Mutations in a minibinder against an ArsR family transcriptional regulator

Target sequence: MKLKDVEIVVMSDEEYREHLNQLFERVRRGEIHEPEPHKIMARTAEDIGMILTRERLRLLQIIREKRPESISELARILKRKEPNVHTDLTFLEGIGLLELKEGKDHVRKVPVVDYDALHITVPLTA

Starting binder sequence: MTFKEFEKVKKDKEKVKKLSPEDLKIIYLFIDIELPSSGKINKEFDKYKKKHEKDIKEVVKTGKMTEKQREILINFILLVYN

Predicted starting complex, target first:
């Protein structure tokens, strides 16, 4: 099974409305009927920098590469304080770049990154 | 209905309650796809979907809905936009 990629696209408010219109029409035509969390929309290129700091990118890479089984393990690998790691995890989960899943013990949360690449698209034309 | 028509009605409780079963299904699917990509996570929405998971899966799979299932979709749409 191939892993899906995630795309972050810079769009104006008008371009975003057009995107929603096209998405609605695809659903209406029966072309899509399940969630496809493949795209994340940013209003500006500056917003991308706020979303994907160097520390957050490294966090995503380590989760994907090492597959830590707990937030505590992740923090140790990153050599970061656990509260700061938790803050980044909560933020990234909120925008759809990772999931926090229930671990085998049903108590701990396990961070999951199920894609191989992030694509950043900044359209130069409309 | 078109997306523009949906935008006009989505916050109007009385109009949402009168939507056809087919329109309710389309709107649910649109919301389900759009919410994760918008970066908005709401545990209340996830809890509602999990509570009604069997009914929602049946409606999406068959395209037919009982009155109970219709109410489930109406209430979800109202939850998202109100």

All structures and effects on binding described here came from computational prediction, not from laboratory measurement.

Trial 1. F30I changed a residue in the binder's third helix that packed against L20, L23 and F24 on a target helix. As a result of F30I, predicted affinity decreased sharply. The variant had no reliable docking arrangement. Isoleucine is hydrophobic too, but its shorter, branched side chain probably could not cover this patch as the aromatic ring had.

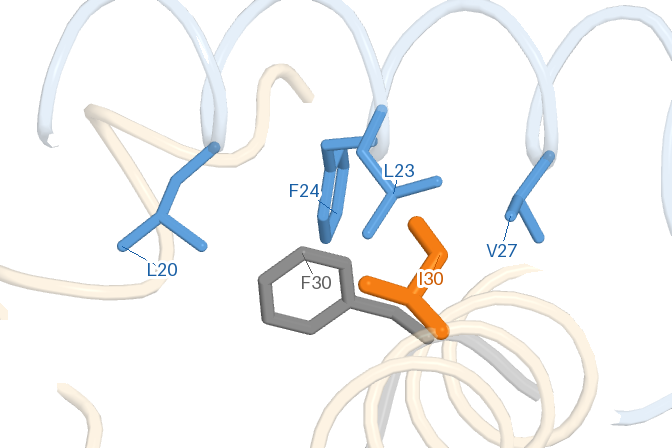
F30I overlaid on the earlier design's pose near target L20, L23, F24 and V27, with the old side chain gray, the new one orange and target residues blue. The close-ups each come from a single predicted structure, whose polar contacts are dashed; the text counts only contacts that most of the models share.

Trial 2. F6W/E34M altered binder F6, which touched target F24 from the first helix, and binder E34, which hydrogen-bonded to target Y16 and lay against L20. With both mutations in place, predicted binding stayed level. W6 still met F24, and M34 kept the L20 contact without the hydrogen bond, suggesting that this bond was dispensable.

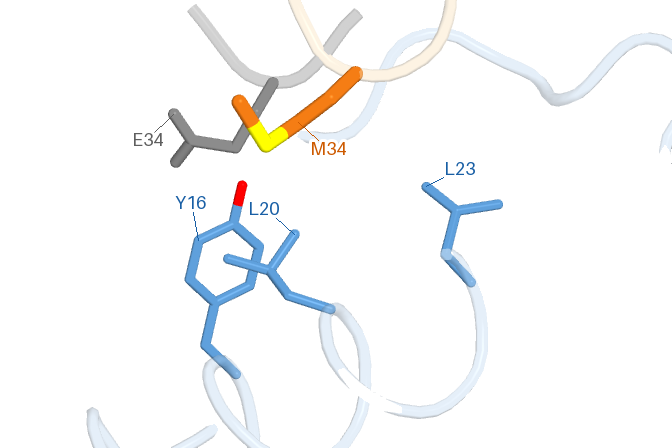
E34M with target Y16, L20 and L23.

Trial 3. D32F replaced a third-helix aspartate that only grazed P35 in a target loop. Compared with the best design so far, the computed outcome was a wash. F32 settled against P35, and binder M1 reached target F24, but these contacts were perhaps too peripheral to matter.

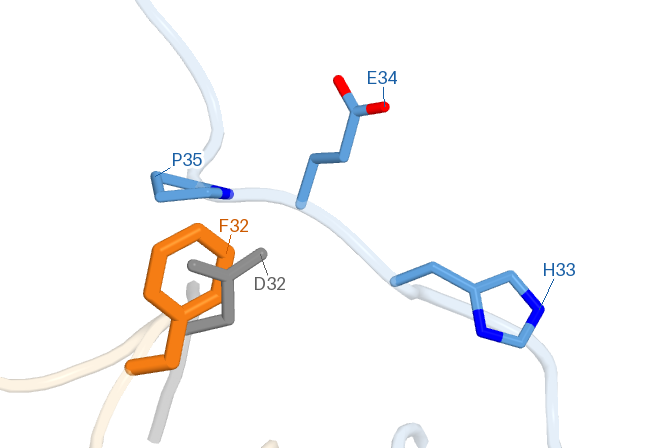
D32F with target H33, E34 and P35.

Trial 4. F3K/E34L changed binder F3, a first-helix residue resting on target L20, N21 and F24, along with binder E34, the partner of target Y16 and L20. As a result of this pair, predicted affinity fell steeply. No dependable pose emerged. A charged lysine on a largely nonpolar patch was the likelier cause, since position 34 had accepted methionine, though neither mutation was tested alone.

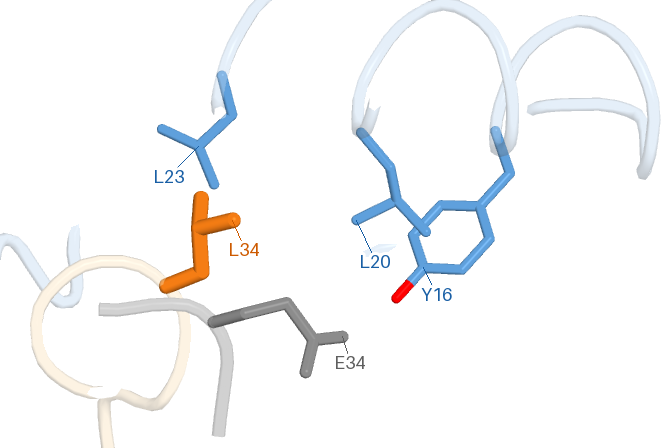
E34L overlaid on the earlier design's pose near target Y16, L20 and L23.

Trial 5. L29V/F30L shrank two neighbors in the binder's third helix: L29, which touched target V27, and F30, which covered target L20, L23 and F24. With these in place, modelled binding fell. V29 still reached V27, but L30 lost L20, and binder I27 came away from target F24. New contacts from binder F3 to target R17 and binder I26 to target V27 evidently did not compensate. Losing the ring at position 30 was a plausible cause, although L29V may have contributed.

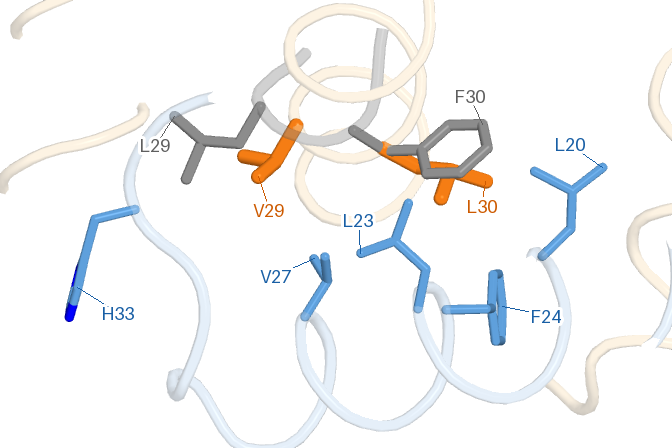
F30L and L29V with target L20, L23, F24, V27 and H33.

Trial 6. I27H/I33K replaced two isoleucines in the binder's third helix. I27 touched target F24, while I33 sat between target L23 and the loop residues I32, E34 and P35. Against the best design so far, the predicted outcome was a large loss. The binder could not be placed with confidence. Both mutations put polar groups where nonpolar packing had been, so either could have been responsible.

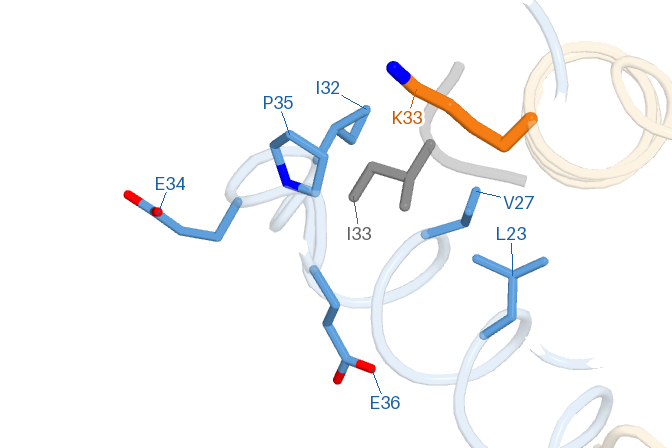
I33K with target L23, V27, I32, E34, P35 and E36.

Trial 7. F3I/E34H again changed binder F3, on target L20, N21 and F24, and binder E34, on target Y16 and L20. As a result of these mutations, predicted affinity decreased. The pose was too uncertain to assign contacts. Together with trial 4, this hinted that position 3 needed a broad ring and not merely a hydrophobic group, though position 34 had changed both times.

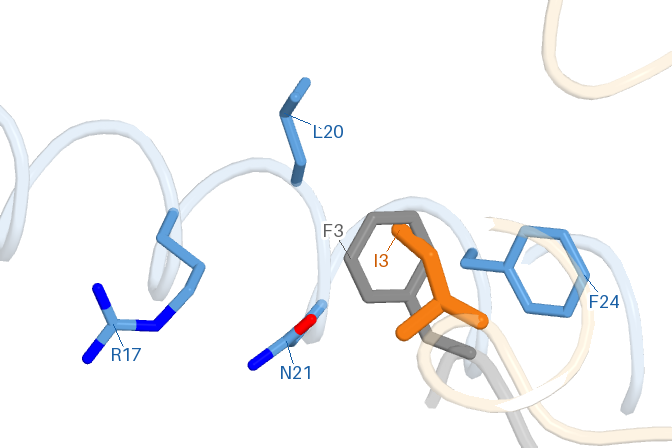
F3I with target R17, L20, N21 and F24.

Trial 8. P36N replaced a proline in the binder's third helix that only brushed target I95. With P36N in place, computed binding held steady. N36 found no lasting partner on the target, so little seemed to have been lost or gained.

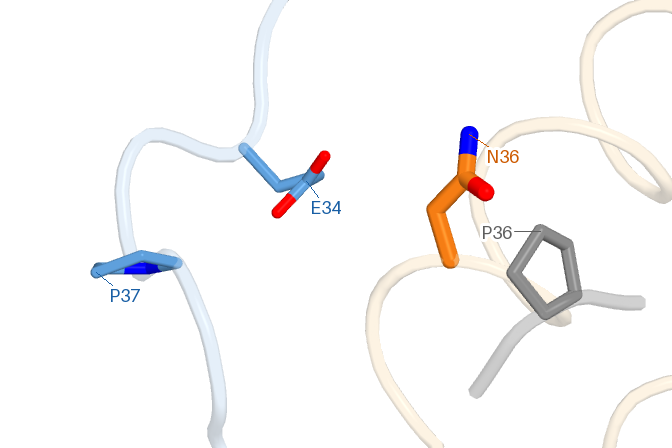
P36N with target E34 and P37.

Trial 9. D32K reversed the charge of the binder residue at the edge of target P35. Relative to the best design so far, the predicted outcome was neutral. K32 formed a salt bridge with target E34, and binder I33 added a contact with target H33. An exposed ion pair often gains little over the same charges in water, which may explain the result.

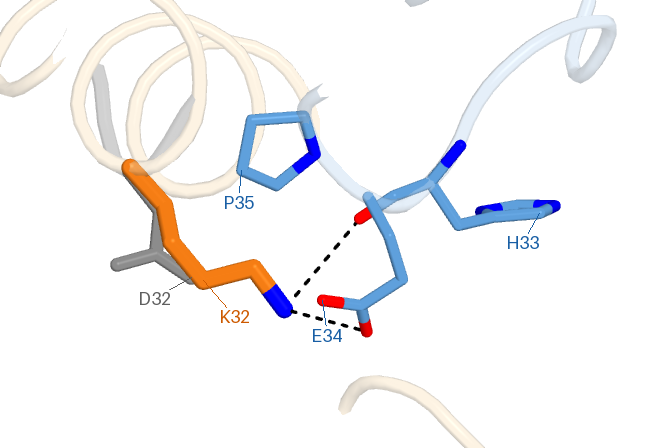
D32K with target H33, E34 and P35.

Trial 10. E34N shortened and neutralized the binder residue that hydrogen-bonded to target Y16 and touched L20. As a result of E34N, predicted affinity was essentially unchanged. N34 gave up both contacts and lay against target L23. This single mutation was clearer evidence that the Y16 hydrogen bond was optional.

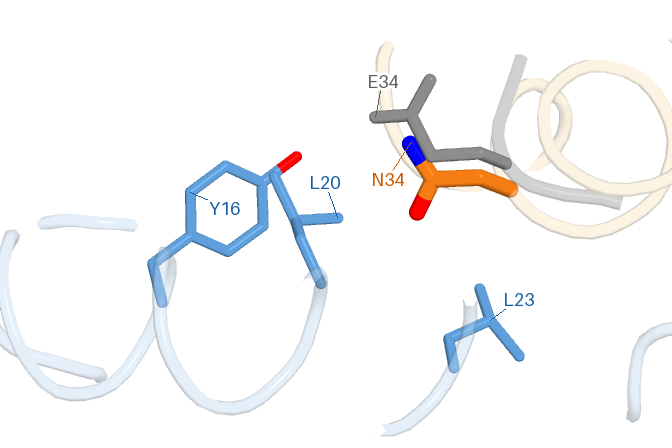
E34N with target Y16, L20 and L23.

Trial 11. L29I/E34D made conservative changes to binder L29, on target V27, and binder E34, on target Y16 and L20. With the pair in place, modelled binding stayed level. D34 preserved both interactions, and I29 kept V27. Binder I29 and I33 also reached target H33, and binder I41 reached target F91, but these additions brought no evident benefit.

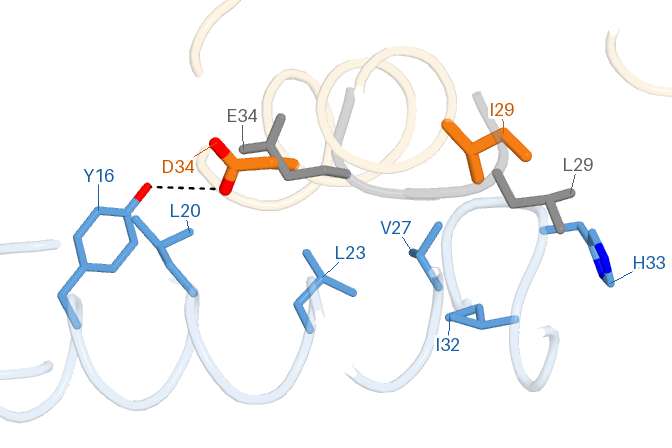
E34D and L29I with target Y16, L20, L23, V27, I32 and H33.

Trial 12. S37Q lengthened a serine in the binder's third helix that lay just within reach of the target strand at K39, I40 and M41. Against the best design so far, still the starting sequence, the predicted outcome was a gain. Q37 hydrogen-bonded to target H19, and its backbone formed a hydrogen bond with the backbone of target M41. Binder I41, in a nearby loop, added contacts with target F91 and I95. The longer amide probably spanned a gap that serine could not, helping to seat this end of the binder. S37Q was carried forward.

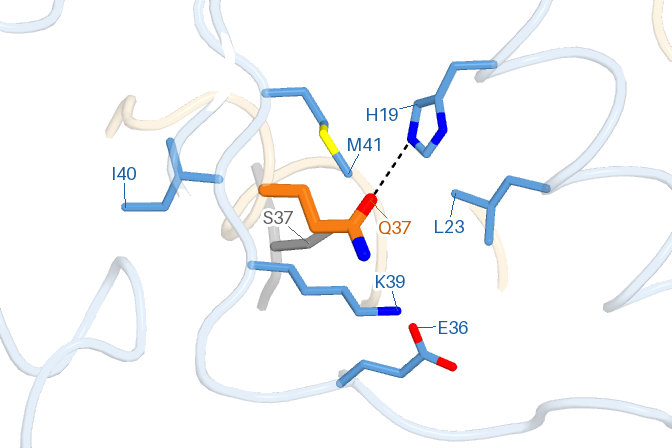
S37Q with target H19, L23, E36, K39, I40 and M41.

Trial 13. T2D changed a loop residue at the binder's N-terminus that skimmed target F24 and E25. As a result of T2D, predicted affinity held at the level of the S37Q design. D2 remained at the fringe of those residues and target R28, apparently too loosely engaged for its charge to count.

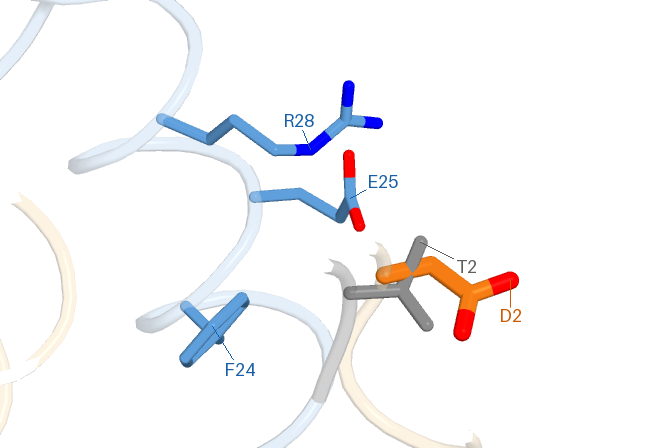
T2D with target F24, E25 and R28.

Trial 14. I33P replaced the binder isoleucine now nestled against target L23, I32, H33, E34 and P35. With I33P in place, predicted binding dropped sharply. The pose shifted, and P33 retained only target P35. Binder Q37 lost both hydrogen bonds, and binder I41 left target G94. Proline offers less nonpolar reach and cannot donate a helical backbone hydrogen bond, so it probably disturbed both the packing and the helix.

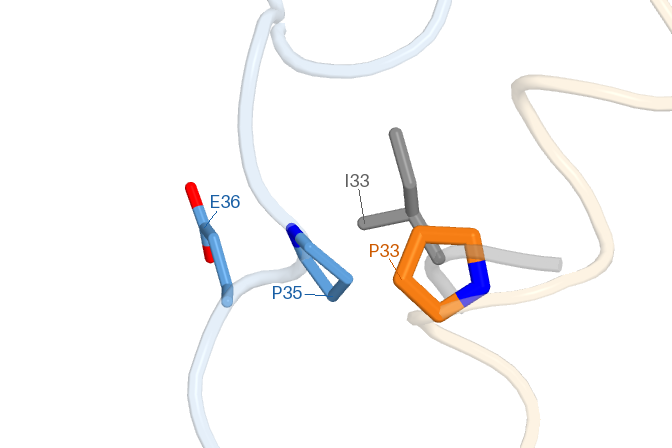
I33P near target P35 and E36, with the earlier binder overlaid on the variant's pose.

Trial 15. T2V/F30Y changed binder T2, at the margin of target F24 and E25, and added a hydroxyl to binder F30, on target L20, L23 and F24. Compared with the best design so far, the computed outcome was a wash. The binder docked differently, however: V2 had no consistent contact, and Y30 met target L23, E34 and P35. An aromatic ring may have remained useful, but this did not show that tyrosine fitted the original site.

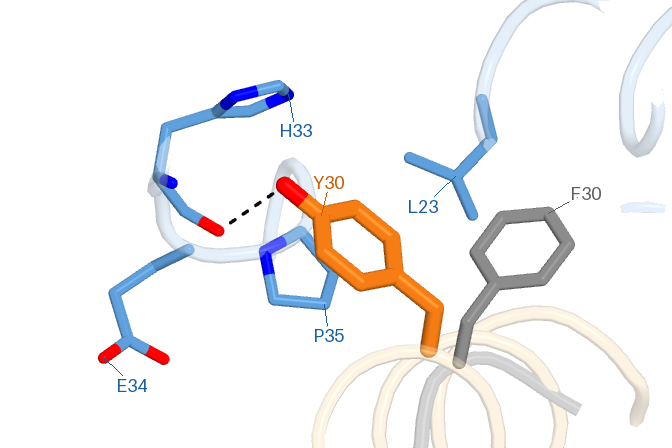
F30Y near target L23, H33, E34 and P35, with the earlier binder overlaid on the variant's pose.

Trial 16. F30Q put a polar amide in place of the binder ring covering target L20, L23 and F24. As a result of F30Q, predicted affinity decreased greatly. No trustworthy pose was found. Glutamine probably lacked both the flat surface and the nonpolar character this patch favored.

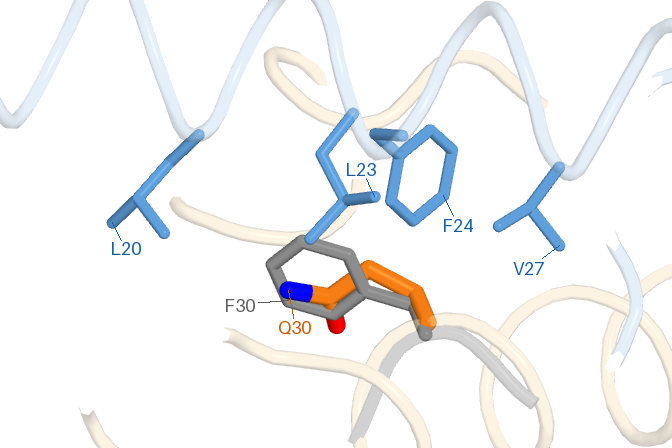
F30Q overlaid on the earlier design's pose near target L20, L23, F24 and V27.

Trial 17. F6Y/P36A changed binder F6, on target F24, and binder P36, now lightly touching target I40, G94 and I95. With both in place, predicted binding stayed about the same. Y6 kept F24, binder M1 joined it there, and A36 met target P35. As in trial 2, another aromatic residue seemed adequate at position 6.

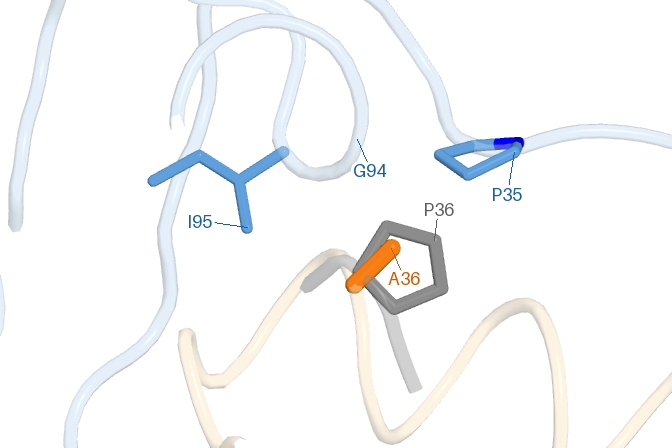
P36A with target P35, G94 and I95.

Trial 18. L29I/P36R changed binder L29, now against target V27 and H33, and binder P36, at the margin of target I40, G94 and I95. Against the best design so far, the predicted outcome was a large gain. I29 kept the same partners, while R36 formed a salt bridge with target E34 and packed against P35. Binder K40 gained a salt bridge with target D47, binder Q37 reached target P35, and binder M1 touched target F24. Arginine may have secured the loop by combining charge pairing with packing, which asparagine and alanine had not done. Neither mutation was tested alone, however, so the gain belonged to the pair. Both were carried forward with S37Q.

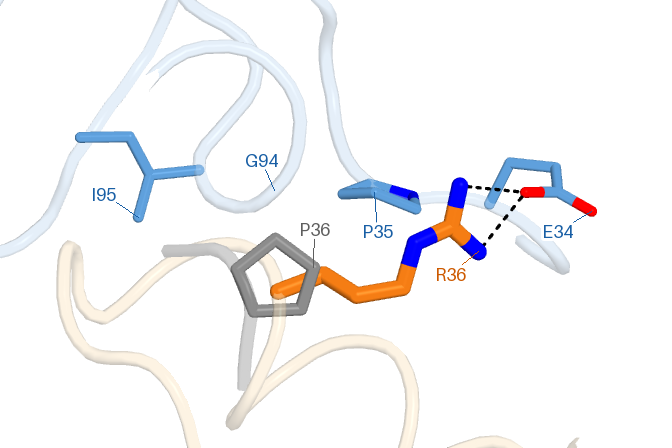
P36R with target E34, P35, G94 and I95.

Trial 19. E7D shortened the binder's first-helix glutamate, which formed a salt bridge with target R17. As a result of E7D, predicted affinity held. D7 kept the bridge, suggesting that either acid could reach. Binder Q37 added packing against target M41, while binder M1 lost target F24. E7D was not retained.

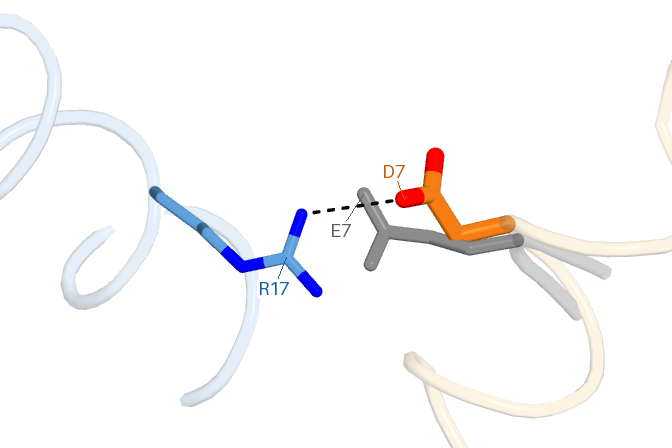
E7D with target R17.

The best design overall was L29I/P36R/S37Q, from trial 18. It had a confidently modelled interface and was predicted to bind far better than the starting design.

Final binder sequence: MTFKEFEKVKKDKEKVKKLSPEDLKIIYIFIDIELRQSGKINKEFDKYKKKHEKDIKEVVKTGKMTEKQREILINFILLVYN

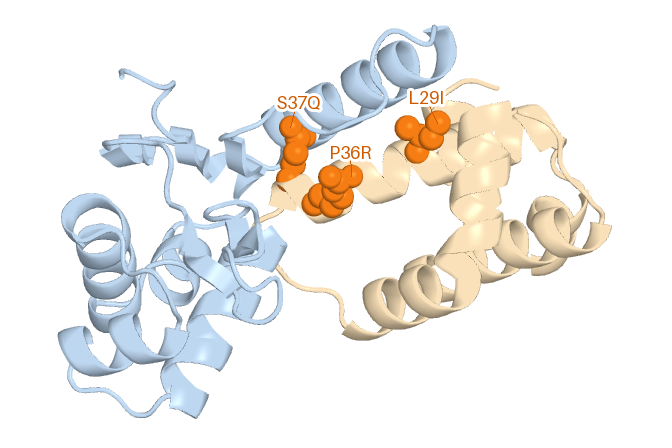
The whole final complex, with the target pale blue, the binder pale orange and side chains differing from the start as orange spheres.

The predictions favored a hydrophobic core on target L20, L23, F24 and V27. Binder F30 was central, and phenylalanine was the only residue tried there that supported the original pose. Binder I33 joined this patch to the target loop. Phenylalanine at binder position 3 and isoleucine at 27 also looked worth keeping, though both were changed only in pairs. Position 6 accepted each aromatic residue tried, and I26 and I29 supplied aliphatic packing on target V27.

Around that core, the predictions favored long polar side chains: binder Q37 reaching target H19 and, in combination with I29, binder R36 pairing with target E34. Binder K40 paired with target D47, and binder I41 packed against target F91, G94 and I95, though neither position was varied. Either acid served at binder position 7 opposite target R17, while positions 2, 32 and 34 tolerated several changes without benefit. The predictions argued against nonaromatic residues at binder position 30, proline at 33, and probably smaller or polar replacements at 3, 27 and 33.